Design review of a minibinder against the YbjN domain-containing protein of Mycobacterium parmense

The starting design is an 86-residue helical minibinder that lays its first helix across a β-sheet of the target, a YbjN domain-containing protein from Mycobacterium parmense. None of these binders has been made or tested, so all structures and outcomes are computed predictions.

Target sequence: MCAGLIERYMSTCGLRYVRGEHEGEYFGVASVRARRLHVHLELSASFGDVLIMHVTPACTFPVADRARLARFADAWNRQDHHVTAIVHDCSDARRIGICARRSGWIRDDLSLEEFASAADSTVADAIDLFAELISIIEIPSAAHPLLRDAG

Starting design: SKSGKDAFIDLLEIILHILQKPNLDAEERLDKAEKAMEAARIFAAMVDSSEELDKLEDKIVENLETKDISELVDELYDMIDELAAQ

Co-folded model of the target and the binder:
Amino acid sequence: MCAGLIERYMSTCGLRYVRGEHEGEYFGVASVRARRLHVHLELSASFGDVLIMHVTPACTFPVADRARLARFADAWNRQDHHVTAIVHDCSDARRIGICARRSGWIRDDLSLEEFASAADSTVADAIDLFAELISIIEIPSAAHPLLRDAG
Amino acid sequence: SKSGKDAFIDLLEIILHILQKPNLDAEERLDKAEKAMEAARIFAAMVDSSEELDKLEDKIVENLETKDISELVDELYDMIDELAAQ
């Protein structure tokens, strides 16, 4: 049920996606307000009705920025936002990342329109998070921008 | 071909996301990346990049055990940027 809704959302909105290792896990690319972001959706293995959504910028940061990112994330998370800023390790030990996370209960009777509204607002809120982060952190000019144009 | 290029770039970005995702062991990372590479093959063919995708797959397999994927990530960024600039 819930996995089918996620697939309908991604297909209907024209999002390119790939199923992950388990049913209910998806990797995609979202284009919202002319920005491209990496999206990971996963249904909880325990209940199947709890969606965990991570929105990740296309770039990472030097590990030296950990303290600055953590302070930014703490400040963001103390405000009443719909997404939580998560500072996380990367597979490349020289780098550290930040993503926007939202989790929530998905009712069995949730319409595609209701789901799409929630998912799109999560991406939009993530864009706000990363736009604020840009104002605080110098980003290498020649490489991988925090917010990429959709093309 | 332009829509094929855009689709290929999208799938390369998904592979990039998988390669950078934390807390995956080599087997999990390969399995997730293989699904994205399989989806990418038809689009790679559309833009004459099948050989480059094959080389990328070989490098992913070769580097699973090293834990040092930073060069591979950098190469993938370069590949995406080159395609986007066309």

In helix 1, binder Asp10 and Glu13 pair with target arginines, while binder Ile14 and His17 rest on the sheet around target Phe27. Helix 2 flanks target Glu21 and Glu25. The end of helix 1 meets the target loop bearing Ser91, and binder Tyr77, in helix 4, reaches target Ala58.

The first step is Lys35→Arg in helix 2, which basically pushes predicted binding upward. The lysine only grazes the target from Val18 to Glu21, whereas the arginine settles against target Gly20. Its flat guanidinium group probably suits the exposed backbone there. This design becomes the current lead.

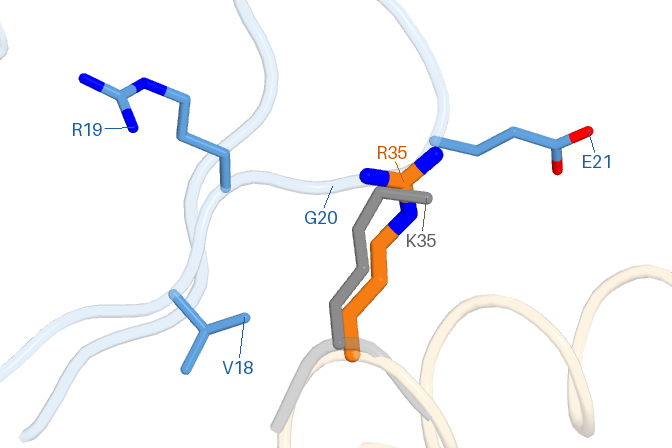
Lys35→Arg beside target Val18, Arg19, Gly20 and Glu21, with the old side chain in gray, the new one in orange and target residues in blue. Dashes in these pictures mark polar contacts in a single prediction; the description keeps to bonds found in a majority of the models.

With Tyr77→Pro, the binder is predicted to bind far less tightly. The tyrosine lies against target Ala58 and His144 and hydrogen-bonds to the Ala58 backbone, while the proline variant has no reliable docked position. Proline removes that side chain and likely distorts helix 4 too. Tyr77 stays.

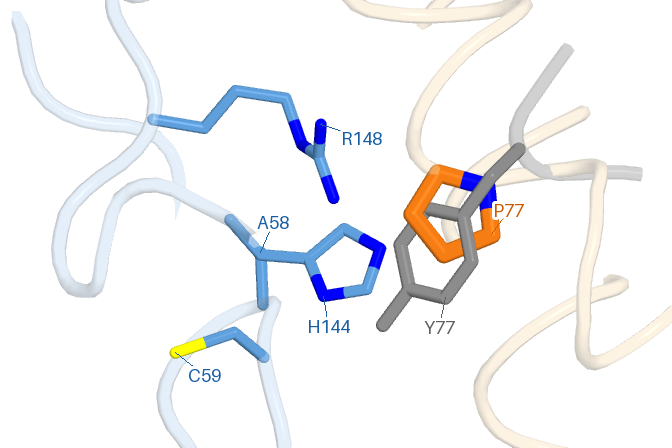
Tyr77→Pro with target Ala58, Cys59, His144 and Arg148.

His17→Gln, Glu28→Asp and Arg29→Tyr are evaluated together, and the computed call is unfavorable. Binder Gln17 keeps target Phe27 and His38 and hydrogen-bonds to the Gly28 backbone, but no longer reaches His40. The two helix 2 positions lose their faint contacts. Removing a ring from an aromatic patch may be the cost, though no mutation is isolated. All three are dropped.

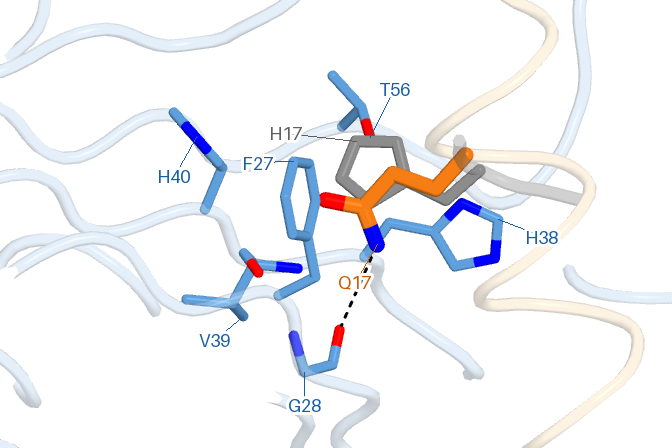
His17→Gln with target Phe27, Gly28, His38, Val39, His40 and Thr56.

After Glu13→His, the modelled binder holds the target far more tightly than the current lead does. The glutamate's salt bridges to target Arg36 and Arg148 give way to a ring that packs against Arg36 and His38 and hydrogen-bonds to the latter. Binder Asp6 now pairs with target Arg36, and binder Ile9 leans on it. The gain plausibly comes from closer packing, with the arginine still given an acidic partner. His13 is carried forward.

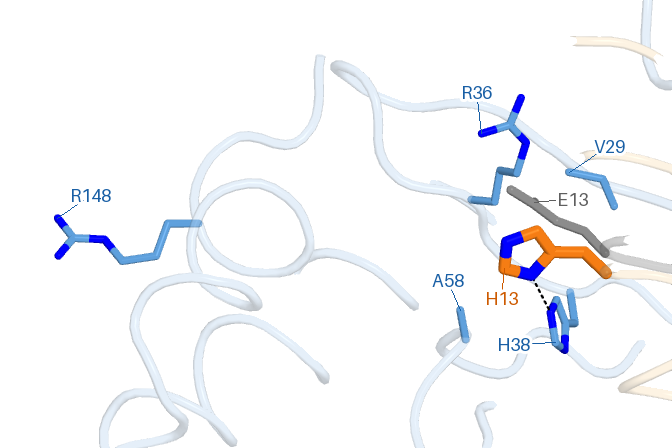
Glu13→His with target Val29, Arg36, His38, Ala58 and Arg148.

Lys32→Tyr sends predicted binding sharply downward. In helix 2, the lysine forms a salt bridge with target Glu25 and lies on Phe27. The tyrosine instead turns to target Gly20 and Glu21, hydrogen-bonding to the Glu21 backbone, and binder Ile14 also loses target Phe27. This acidic edge seems to want a positive charge, and Lys32 stays.

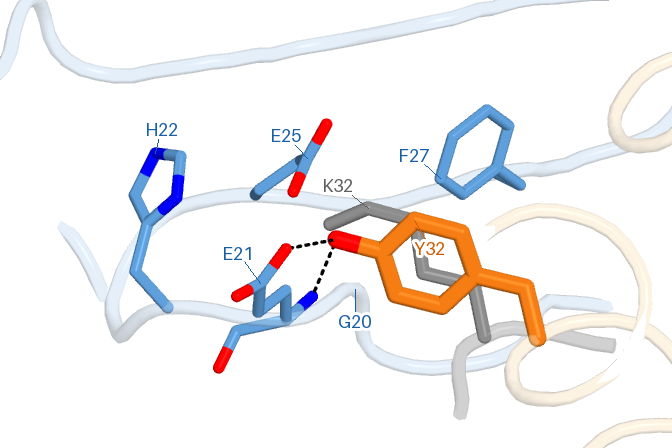
Lys32→Tyr with target Gly20, Glu21, His22, Glu25 and Phe27.

With Arg35→Asp, the binder appears in the model to bind less tightly. Arginine rests on target Gly20 and Glu21, but aspartate makes no lasting contact. It is probably too short, and it brings negative charge toward a glutamate. Arg35 is retained.

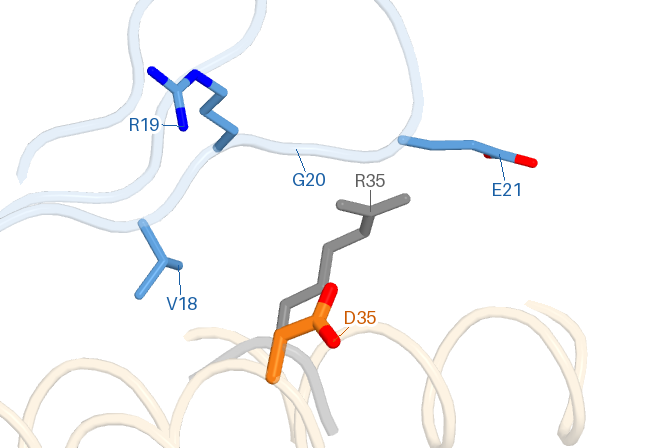
Arg35→Asp with target Val18, Arg19, Gly20 and Glu21.

For Ala36→Ser, Ala39→Leu and Val73→Ala together, the predicted effect on binding is unfavorable. Binder Ala36 sits against target Val18, which the more polar serine only brushes, and the larger Leu39 gains no better hold on it. In helix 4, Ala73 loses a marginal contact with target Asp92. Poorer packing at target Val18 is a possible cause, but this step cannot separate the mutations. None is kept.

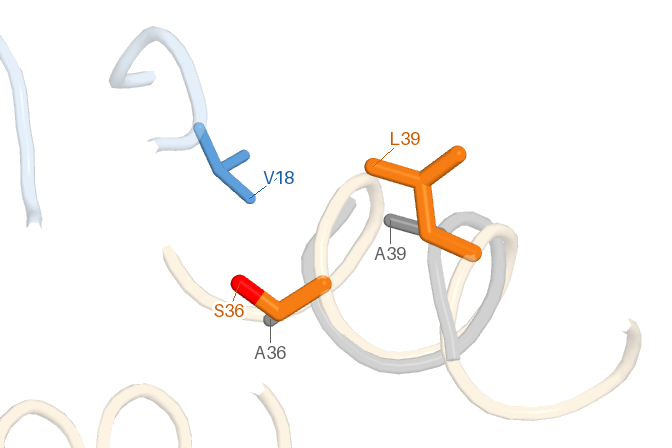
Ala36→Ser and Ala39→Leu beside target Val18.

After Leu19→Trp, near the end of helix 1, the predicted hold is looser than the current lead's. Both residues hydrogen-bond to target Ser91 through their backbone, so the large ring adds no contact of its own. Binder Ile14 loses target Val18, hinting at a shifted helix, but the contacts offer no clear explanation. Leu19 stays.

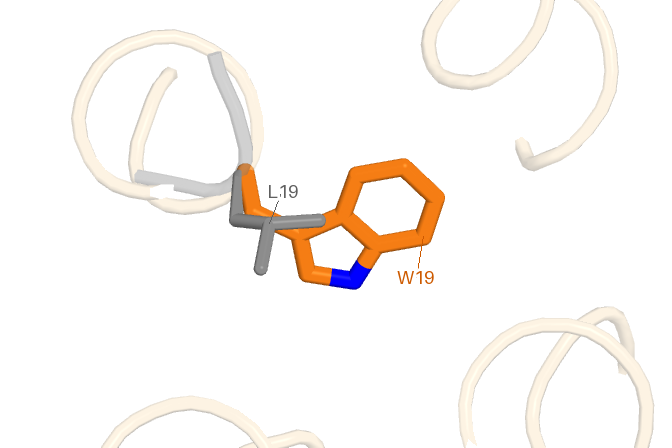
Leu19→Trp, with no target residue near enough to be drawn.

Asp31→Asn, in helix 2, basically leaves predicted binding where it is. The aspartate sits against the like-charged target Glu21, and asparagine replaces that repulsion with a hydrogen bond. The pairing may be too exposed to water to matter much. The current lead keeps Asp31.

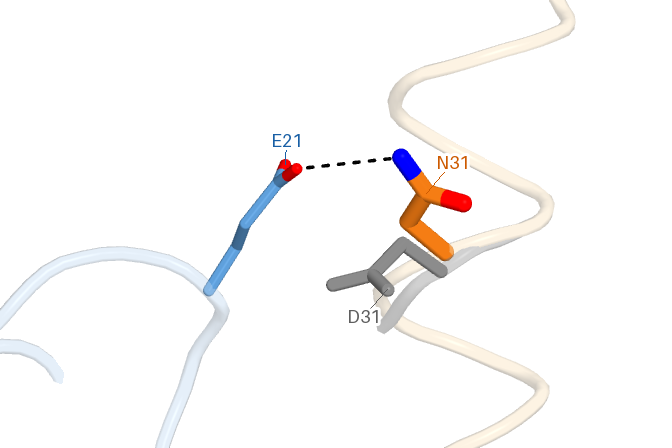
Asp31→Asn beside target Glu21.

With Leu11→Met, Lys21→Arg and Arg35→Lys, the binder is expected to bind less tightly. Binder Met11 meets target Arg16 as leucine does, and binder Arg21, in the loop after helix 1, adds target His40 to its Phe27 contact. Binder Lys35 trades packing on target Gly20 and Glu21 for a hydrogen bond to the Gly20 backbone. That reversal of the first step is a likely contributor, though the others may share the cost. The set is dropped.

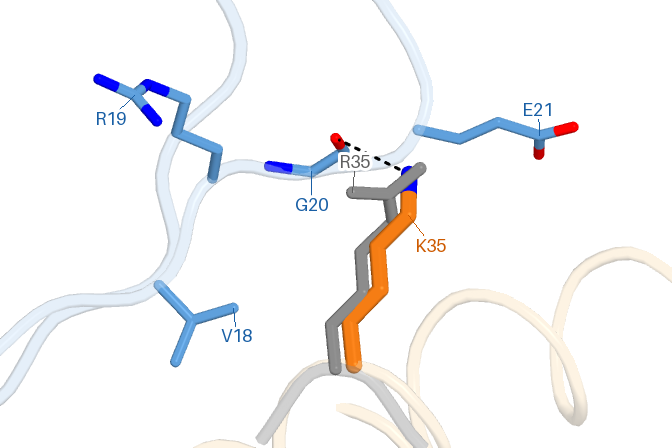
Arg35→Lys with target Val18, Arg19, Gly20 and Glu21.

Val73→Ala is evaluated alone, and the computed call is neutral. The slight contact with target Asp92 goes, as does the salt bridge from binder Asp74 to target Arg94, while Asp74 also moves away from the like-charged Asp92. This suggests that Ala36→Ser, Ala39→Leu or both caused the earlier loss. Val73 stays.

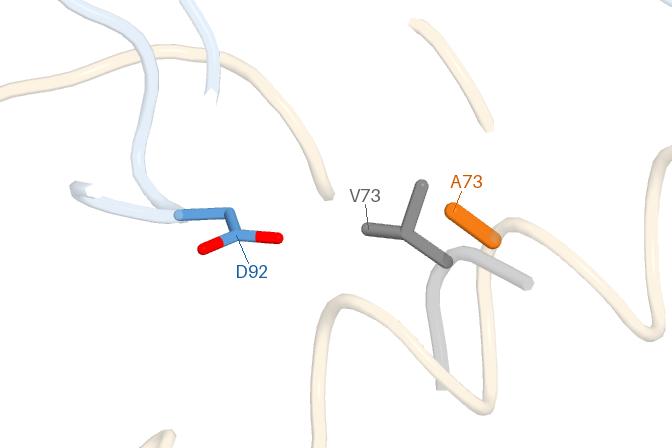
Val73→Ala beside target Asp92.

After His17→Tyr, Gln20→Arg and Ile69→Leu, the binder is predicted to hold on more tightly than the current lead does. Binder Tyr17 keeps target Phe27, His38 and His40 and extends to Thr56. Binder Arg20 preserves the backbone hydrogen bond with target Ser91, while reaching Thr60 and hydrogen-bonding to the Pro57 and Ala58 backbone, a natural match for a guanidinium group. Binder Leu69, in the loop before helix 4, still rests on target Ser91 and adds a backbone hydrogen bond. Any of these could contribute, and all three are carried forward.

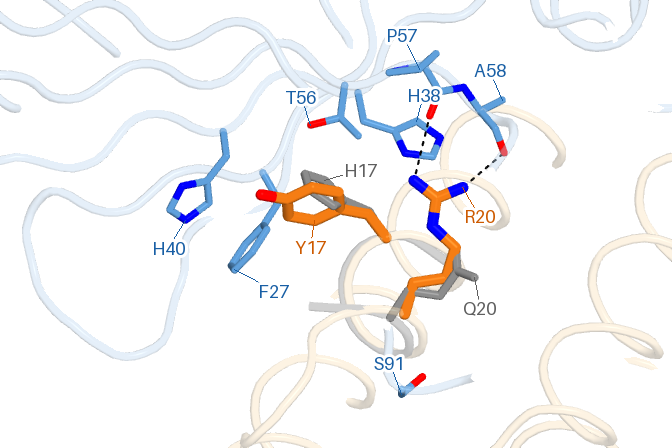
Gln20→Arg and His17→Tyr with target Phe27, His38, His40, Thr56, Pro57, Ala58 and Ser91.

Together, Ala7→Asp, Lys32→Phe and Asp74→Glu push predicted binding far downward. Binder Asp7 gains a salt bridge to target Arg16, but binder Asp10 loses its own. Binder Phe32 lies on target Gly20, Glu21 and Phe27 without pairing with Glu25, and binder Glu74 lets go of target Arg94. The echo of Lys32→Tyr makes position 32 a suspect, without proving it responsible. The current lead is unchanged.

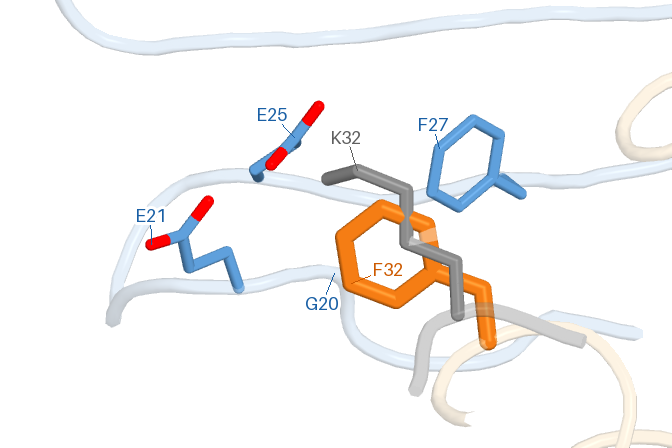
Lys32→Phe with target Gly20, Glu21, Glu25 and Phe27.

With Phe43→Met in helix 2, modelled binding is weaker. The phenylalanine only skims target Arg16, and methionine has no steady contact. So small a change at the interface explains little, and the ring may instead help brace the binder's own helices. Phe43 stays.

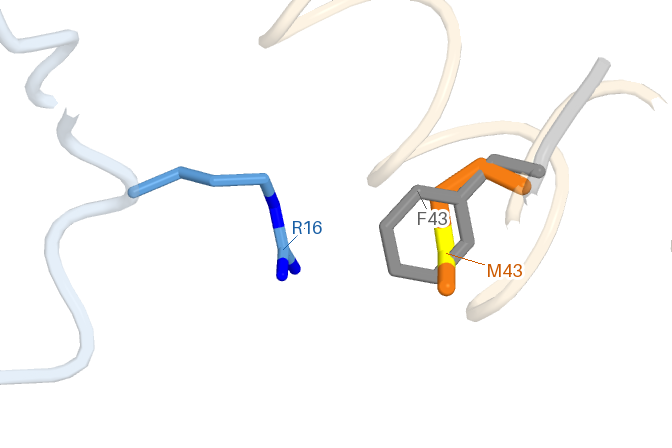
Phe43→Met beside target Arg16.

Asp10→Pro is evaluated next, and the prediction is strongly unfavorable. The aspartate bridges target Arg16 and Arg36 and touches Val29, whereas the proline variant cannot be placed on the target with confidence. It removes the charge and probably bends the main binding helix, and the two effects cannot be separated. Asp10 is retained.

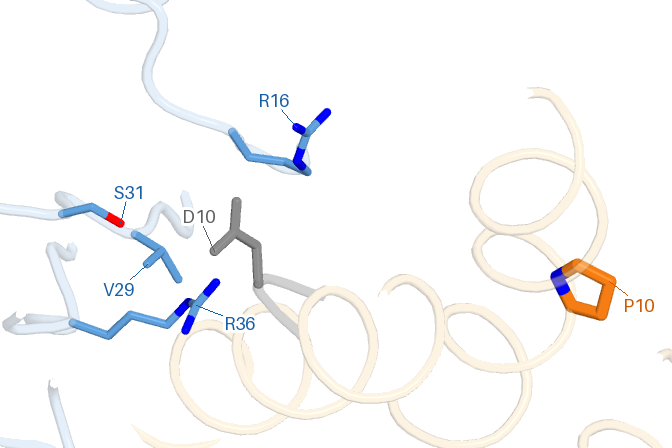
Asp10→Pro, laid onto the earlier design's pose, with target Arg16, Val29, Ser31 and Arg36.

After Arg20→Phe, the predicted grip is far looser than the current lead's. Phenylalanine keeps the contact with target Thr60 and the backbone bond to Ser91, but cannot hydrogen-bond to the Pro57 and Ala58 backbone. The original glutamine also lacks those bonds, so a rigid nonpolar ring among polar backbone groups may carry an extra penalty. Arg20 stays.

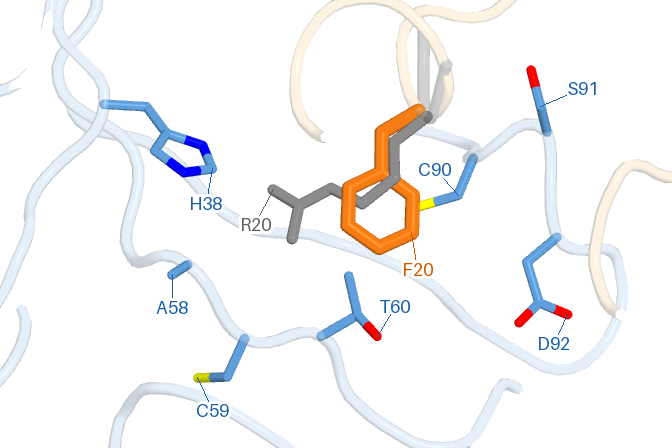
Arg20→Phe with target His38, Ala58, Cys59, Thr60, Cys90, Ser91 and Asp92.

The best design overall carries Glu13→His, His17→Tyr, Gln20→Arg, Lys35→Arg and Ile69→Leu. It is predicted to bind far better than the starting design, with a confidently modelled interface.

Final design: SKSGKDAFIDLLHIILYILRKPNLDAEERLDKAERAMEAARIFAAMVDSSEELDKLEDKIVENLETKDLSELVDELYDMIDELAAQ

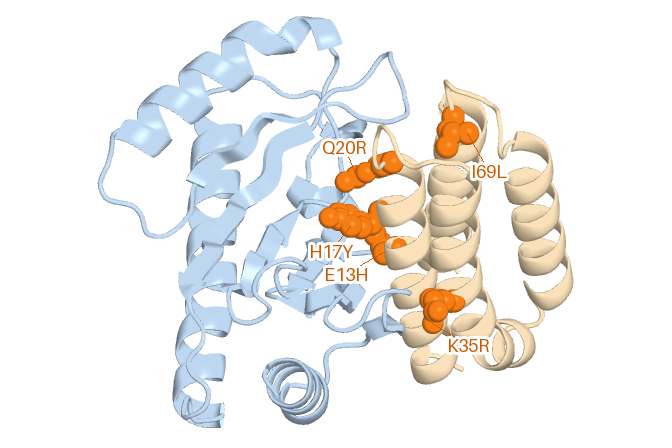
The final complex, with the target in pale blue, the binder in pale orange and side chains that differ from the start as orange spheres.

Against this target, the predictions favor an unbroken helix 1 along the sheet. Binder Asp10 supplies negative charge between target Arg16 and Arg36, His13 fits a ring against target Arg36 and His38, and Ile14 covers the nonpolar patch of target Val18, Phe27 and Val29. An aromatic residue at binder position 17 and a long hydrogen-bond donor at 20 look suitable, although Tyr17 and Arg20 show their gain only together with Leu69. On the flanks, the predictions favor binder Lys32 and Arg35 facing the target's acidic edge at Glu21 and Glu25, and binder Tyr77 at target Ala58, while the mutations tried at binder positions 31 and 73 make little difference. They argue against proline at binder positions 10 and 77, phenylalanine at 20, aromatic replacements for Lys32, aspartate at 35, tryptophan at 19 and methionine in place of Phe43.